# Shaping a helical minibinder against an Atribacterota protein

The target is a protein from Atribacterota that contains a pyridoxamine 5'-phosphate oxidase N-terminal domain.

Target sequence: MENSSVISVVQKLMQTQNLAVLGTSNGDTPHCSIVNFSATDDLHSIVFATYRDTRKYANLKNNRRVSLLVDNRSNQENDHHQAVAITVFGNARELAFEEKAPFLLHHLIKHPSLVEFTDSPNCALILVEVEKYYVVQQFKIVTELYPTPLDKQ

Starting binder, 94 residues: SNLSPYDRELFRIARGVARRLKSDLQREIAEGKDEKEAVEEKKKTLRKVLNIVYKNLENEDAKKVIKEFMEILKKVKTFEEMIKILEELREYLQ

In silico complex, binder last:
Amino acid sequence: MENSSVISVVQKLMQTQNLAVLGTSNGDTPHCSIVNFSATDDLHSIVFATYRDTRKYANLKNNRRVSLLVDNRSNQENDHHQAVAITVFGNARELAFEEKAPFLLHHLIKHPSLVEFTDSPNCALILVEVEKYYVVQQFKIVTELYPTPLDKQ
Amino acid sequence: SNLSPYDRELFRIARGVARRLKSDLQREIAEGKDEKEAVEEKKKTLRKVLNIVYKNLENEDAKKVIKEFMEILKKVKTFEEMIKILEELREYLQ
């Protein structure tokens, strides 16, 4: 698959899906949780919001290495032929107050109903700096997409 | 006047929110949602978005215009009035 084709697959899935499974860890103990998310158009960044009094927040503060799983599965038999799943690998950090507004507003384009959730003082806005997208189609076709090409890293 | 790259990015993003709110409002009314309820929800969302833009804009003239939109928004009550302010806002943010 050529890069332009896989970029379109990733962009479409990241635009159309609202929820992701976030992977974090406490040492070698993995944890999964559900987050709302948005991806930047250039695919370099993913944003999600979470309360600070959650396991996912505690975990990402101690270990910034995170993953996200985004998929379009319907839990129907035809998923074997039509499903796309993307695992995102990256490093998470909480956005500082002074850098927050453009990322928050971008997130609210996709999720305008979340404005009150994100306005809460207990809400942290998390930026994931994406290393790669691991794209699986039909449970067997695997492609890796690097937002920064490997030959320029 | 000339906006900083930072202010231009805020405008671009806010324009996207206004576009999405208009589309959502039109769809919700077509699907049978109560007009007053739908308008009030979009007003509340837009007011908070405009406040974020207002607090973060660097350009003082732009801040004044955004504040004027926030004041006009307080008086919006109907579907037609809400569509109009969303369209006017998107035009200003262009």

The site runs from target Ala101 to Asp119. A largely hydrophobic helical surface presents Ala101, Pro102, Leu104, Leu105, His106, Leu108 and Ile109. After Lys110 comes a loop containing Pro112, then a helical stretch with Val115 and the acidic Glu116 and Asp119.

The binder meets this site with helix 1, from Tyr6 to Leu21, and helix 2, from Lys44 to Asn56. Each trial changes one binder residue in the template, meaning the best design so far. All structures and binding outcomes here are computed predictions, not measurements.

## Trial 1. Arg20 to Glu

The takeaway for Arg20 to Glu is that predicted binding deteriorates sharply. In the template, Arg20 on helix 1 hydrogen-bonds to the backbone of target Ile109 and Lys110 and rests against Pro112. With glutamate, the binder cannot be placed reliably. A likely reason is that a carboxylate cannot donate hydrogen bonds to backbone carbonyls. Arg20 stays.

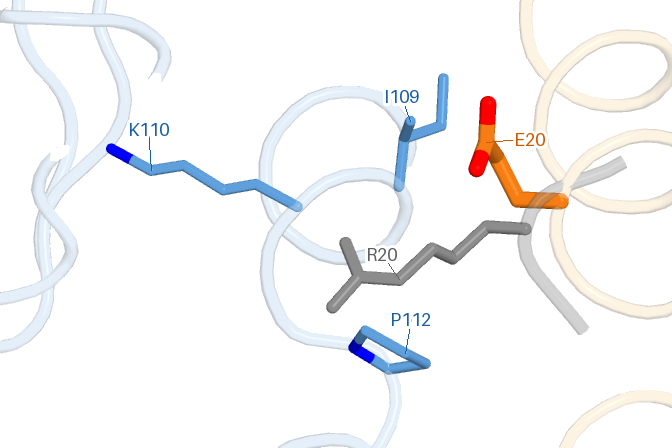
Binder Arg20 to Glu, with the old side chain in gray, the new one in orange, and target Ile109, Lys110 and Pro112 in blue. The close-ups each come from a single predicted structure, whose polar contacts are dashed; the text goes by what most predictions agree on, which may be fewer bonds.

## Trial 2. Tyr6 to Met

The binder bearing Tyr6 to Met is predicted to engage the target less tightly than the template does. Tyr6, early in helix 1, lies against target Pro102, while the variant's position on the target is uncertain. Aromatic rings often stack well on proline, and flexible methionine may be a poor substitute for that flat face. Tyr6 is kept.

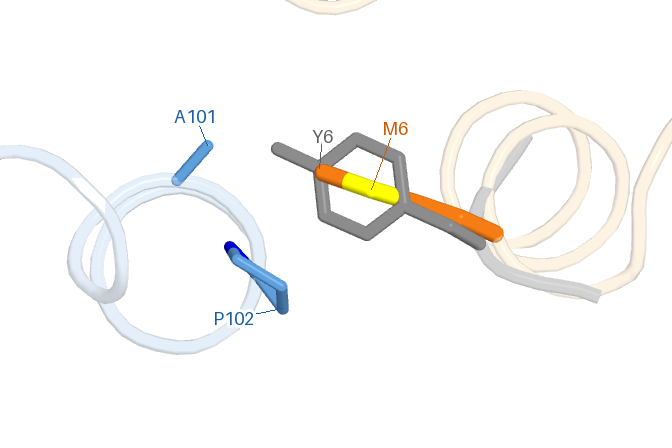
Binder Tyr6 to Met, beside target Ala101 and Pro102.

## Trial 3. Arg20 to Leu

Arg20 to Leu is evaluated next, and the result is a far looser predicted binder than the template. No dependable complex emerges. Leucine could in principle cover target Pro112, but its side chain cannot replace arginine's hydrogen bonds to the target backbone, which may explain the loss. The template is unchanged.

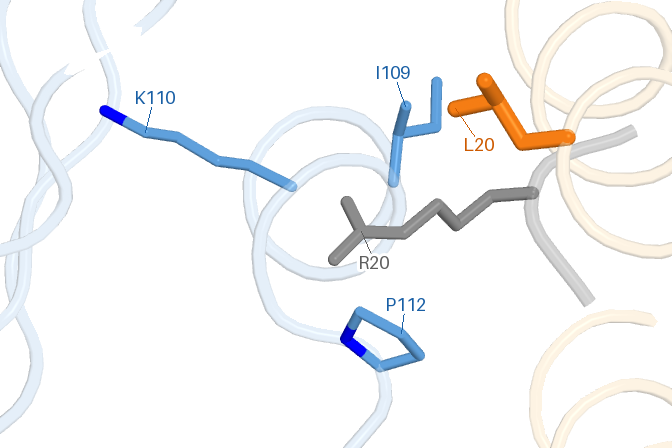
Binder Arg20 to Leu, near target Ile109, Lys110 and Pro112.

## Trial 4. Arg20 to Asp

The change modeled here is Arg20 to Asp, and it appears to impair binding severely. Arginine's links to target Ile109 and Lys110 give way to an uncertain binding arrangement. Like glutamate, aspartate has no side-chain donor, and its negative charge probably sits poorly beside carbonyl oxygens. The change is dropped.

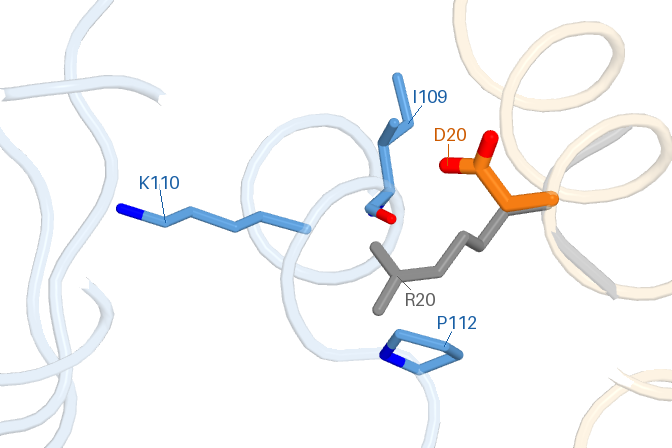
Binder Arg20 to Asp, overlaid on the template's pose, with target Ile109, Lys110 and Pro112.

## Trial 5. Thr45 to Ile

The Thr45 to Ile variant is predicted to be strongly affinity-enhancing. Thr45, on helix 2, touches target Pro112 and Val115, and isoleucine keeps the same partners. Both side chains branch at the beta carbon, but isoleucine has an ethyl group where threonine has a hydroxyl. The gain plausibly comes from a better match to this nonpolar patch. This variant becomes the template.

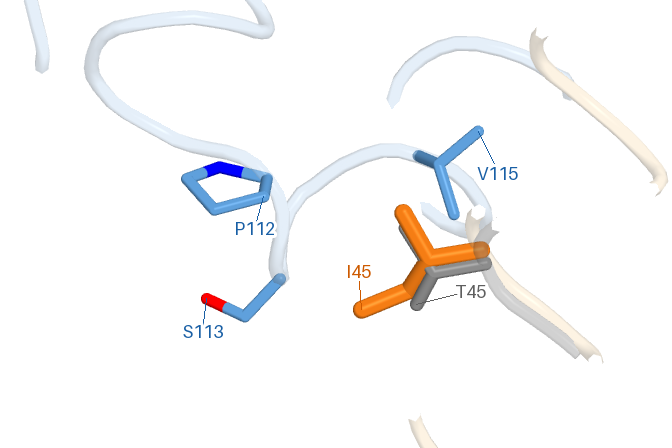
Binder Thr45 to Ile, with target Pro112, Ser113 and Val115.

## Trial 6. Ile52 to Phe

For Ile52 to Phe, the takeaway is a steep fall in predicted binding. Ile52 on helix 2 nestles against target Leu104 and Leu105, whereas the phenylalanine variant finds no convincing fit. Both residues are hydrophobic, so shape is the likelier problem: a rigid ring may be too bulky between these helices. Ile52 remains.

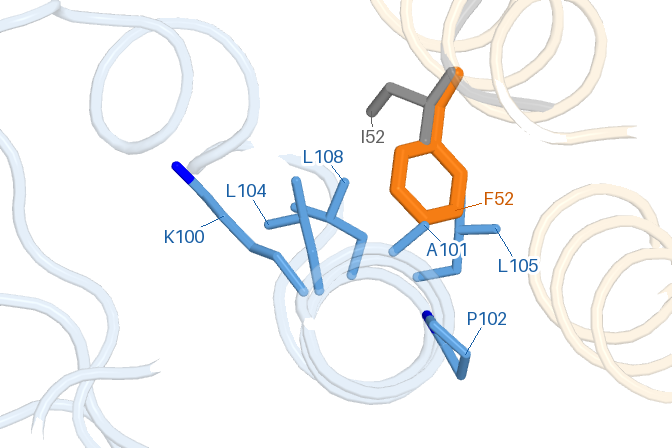
Binder Ile52 to Phe, overlaid on the template's pose, with target residues including Ala101, Leu104, Leu105 and Leu108.

## Trial 7. Lys48 to Glu

With Lys48 to Glu, the binder is expected to hold the target far less tightly than the template does. In the current template, Lys48 on helix 2 lies along target Val115 and Glu116 and forms salt bridges with Glu116 and Asp119. The variant cannot be positioned with confidence. Reversing the charge presumably turns attraction to this acidic patch into repulsion. Lys48 is retained.

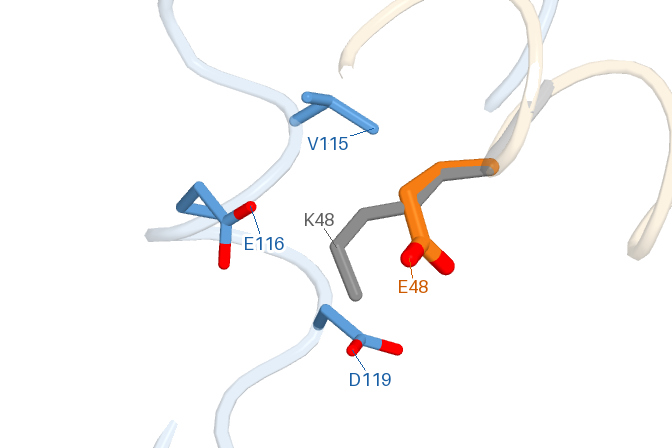
Binder Lys48 to Glu, overlaid on the template's pose, with target Val115, Glu116 and Asp119.

## Trial 8. Val17 to Leu

Val17 to Leu is under evaluation, and the result is predicted to bind about as tightly as the template. Valine at this helix 1 position contacts target Ile109, and so does leucine. There seems to be room for an extra carbon but little benefit from it, so the template keeps Val17.

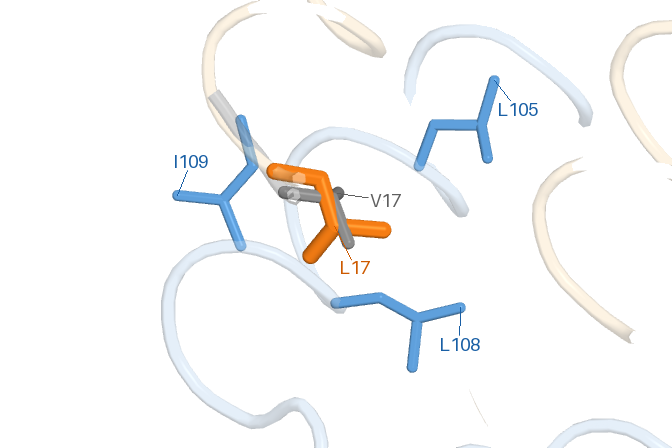
Binder Val17 to Leu, facing target Leu105, Leu108 and Ile109.

## Trial 9. Arg90 to Glu

What is modeled in this case is Arg90 to Glu, and it appears to enhance binding. Position 90 is on helix 4, where neither residue makes a lasting contact with the target. Elsewhere, binder Ile52 gains contact with target Ala101, and binder Lys48 loses its salt bridge to target Glu116. These shifts do not clearly explain the improvement. Glu90 joins Ile45 in the template.

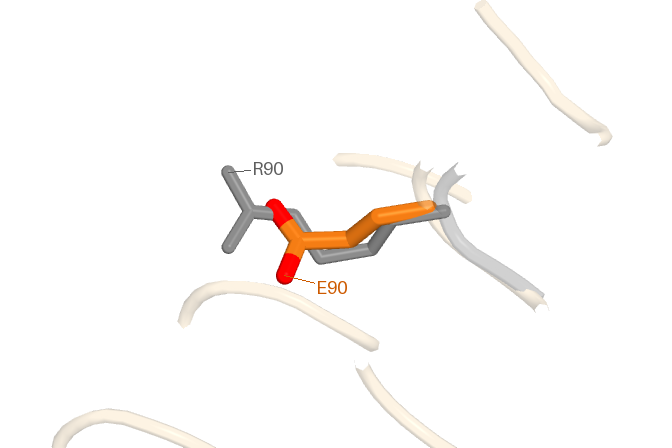
Binder Arg90 to Glu, with no target residue near enough to be drawn.

## Trial 10. Arg20 to Trp

The Arg20 to Trp variant is computed to be strongly affinity-lowering. It yields no trustworthy complex to compare with arginine's hold on target Ile109, Lys110 and Pro112. Tryptophan does have a hydrogen-bond donor, but it is fixed in a large ring that may be unable to aim it at the backbone. Arg20 stays.

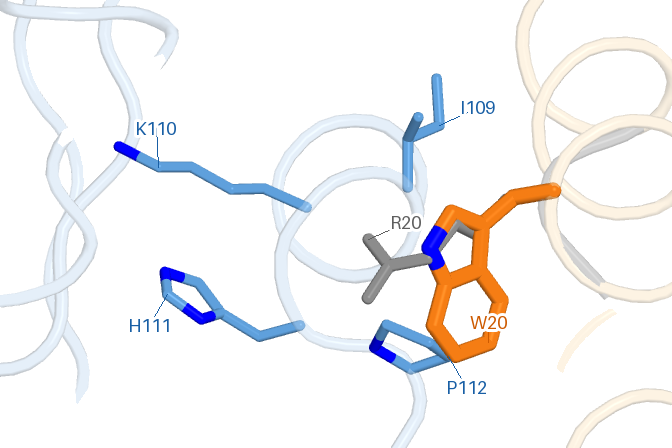
Binder Arg20 to Trp, overlaid on the template's pose, with target Ile109, Lys110, His111 and Pro112.

## Trial 11. Val17 to Phe

The takeaway for Val17 to Phe is that computed binding worsens greatly. Val17 sits against target Ile109, but with phenylalanine the binder's placement becomes unreliable. Since leucine is tolerated here, the position probably accepts modest aliphatic side chains and lacks space for an aromatic ring. The change is not kept.

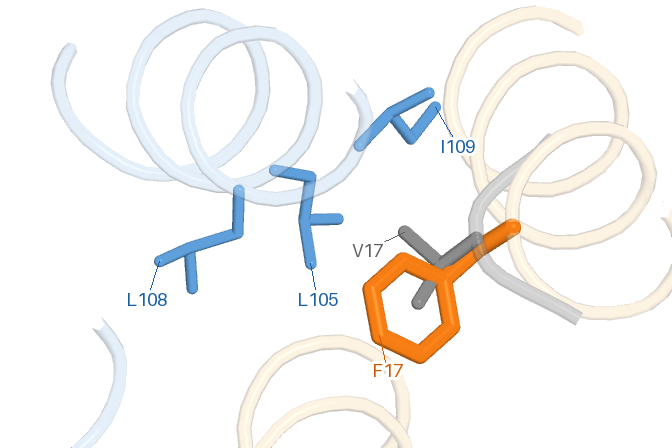
Binder Val17 to Phe, facing target Leu105, Leu108 and Ile109.

## Trial 12. Ile13 to Leu

The binder bearing Ile13 to Leu is predicted to engage the target more tightly than the template does. Ile13 on helix 1 touches target Pro102, Leu105, His106 and Ile109, and leucine keeps all but Ile109. Meanwhile, binder Val17 picks up target Leu108, and binder Val49 loses contact with target Leu105.

Leucine and isoleucine are isomers, so moving the branch point may let the helices settle together more comfortably. Leu13 is carried forward.

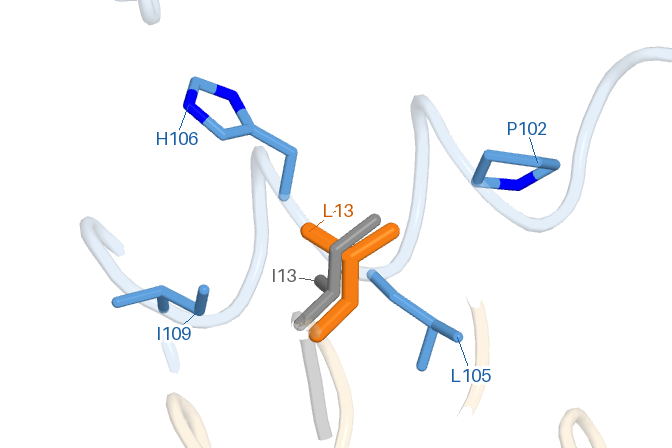
Binder Ile13 to Leu, among target Pro102, Leu105, His106 and Ile109.

## Trial 13. Arg20 to Trp

Arg20 to Trp is now evaluated on the template containing Leu13, and it gives a far looser predicted binder. Arginine still bonds to the backbone of target Ile109 and Lys110 in this template, and the tryptophan variant again lacks a well-defined placement. The change at position 13 apparently does nothing to accommodate the ring. The template stands.

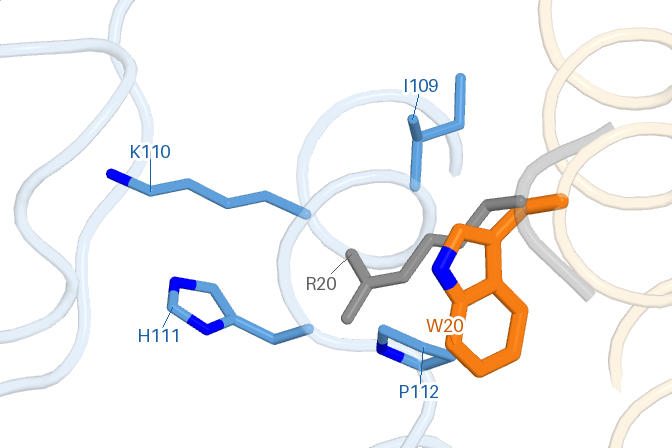
Binder Arg20 to Trp, beside target Ile109, Lys110, His111 and Pro112.

## Trial 14. Arg20 to Thr

Here the modeled change is Arg20 to Thr, and it appears to leave binding about the same. Threonine keeps the hydrogen bond to the backbone of target Ile109 and the contact with Pro112, but lacks the bond to Lys110. On this template, then, neither arginine's length nor its charge seems essential, and a well-placed hydroxyl donor may suffice. With no clear gain, Arg20 is retained.

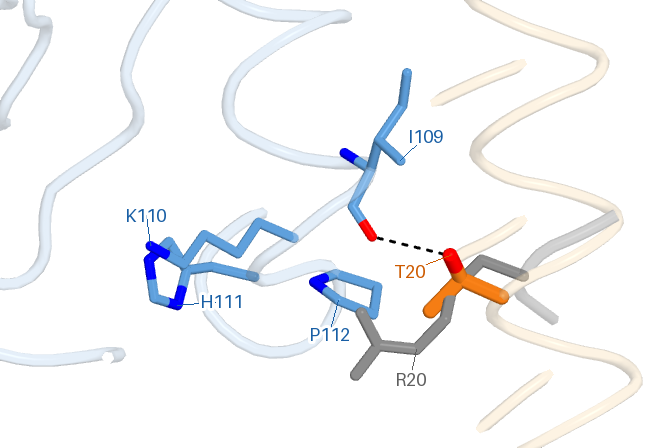
Binder Arg20 to Thr, near target Ile109, Lys110, His111 and Pro112.

## Trial 15. Arg20 to Phe

The Arg20 to Phe variant is predicted to lower affinity greatly. Phenylalanine still touches target Pro112, but the backbone hydrogen bonds disappear. Binder Val17 also loses target Leu108, and binder Val53 loses target Leu105. Set beside threonine, this suggests that covering Pro112 is not enough without a hydrogen bond, though the ring's bulk may also disturb the wider interface. The change is dropped.

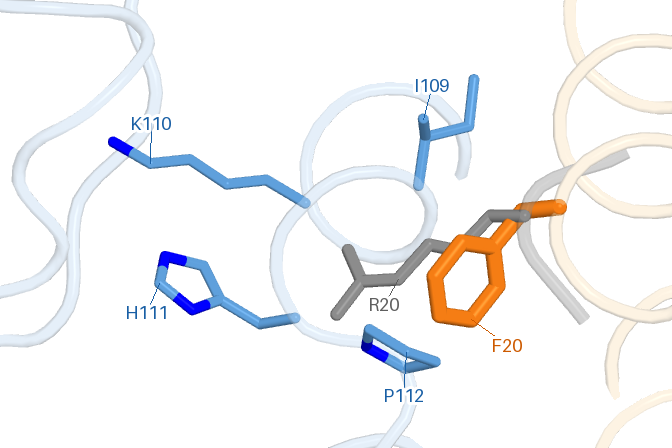
Binder Arg20 to Phe, with target Ile109, Lys110, His111 and Pro112.

## The resulting design

The best design overall is the template from trial 12, which combines Ile13 to Leu, Thr45 to Ile and Arg90 to Glu. Its interface is modeled with confidence, and its predicted binding is far better than that of the starting binder.

Final sequence: SNLSPYDRELFRLARGVARRLKSDLQREIAEGKDEKEAVEEKKKILRKVLNIVYKNLENEDAKKVIKEFMEILKKVKTFEEMIKILEELEEYLQ

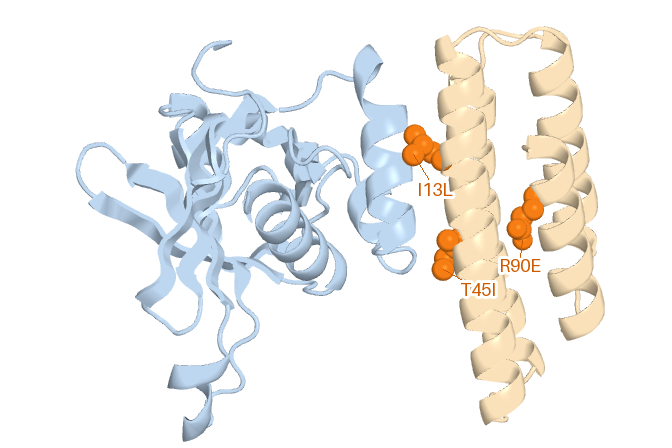
The whole final complex, with the target in pale blue, the binder in pale orange, and side chains that differ from the start as orange spheres.

## What this target wants from a binder

The predictions favor aliphatic side chains of the appropriate shape across the hydrophobic surface. Binder Ile45 suits target Pro112 and Val115 much better than threonine does, and binder Leu13 is preferred to isoleucine against target Pro102, Leu105 and His106. Binder position 17 takes valine or leucine against target Ile109, while binder Ile52 covers target Ala101, Leu104 and Leu105. Binder Leu21, Lys44, Val53 and Asn56 also line the interface, but their preferences are untested.

Around this core, the predictions favor a donor at binder position 20 that reaches the backbone of target Ile109: arginine or, on the final template, threonine. They also favor binder Lys48 opposite target Asp119, and tyrosine over methionine at binder position 6 beside target Pro102. Binder Glu90 is favored away from the interface, for reasons that remain unclear.

The choices to avoid, by the same predictions, are phenylalanine at binder position 17 or 52, glutamate at 48, and acidic or bulky hydrophobic residues at 20.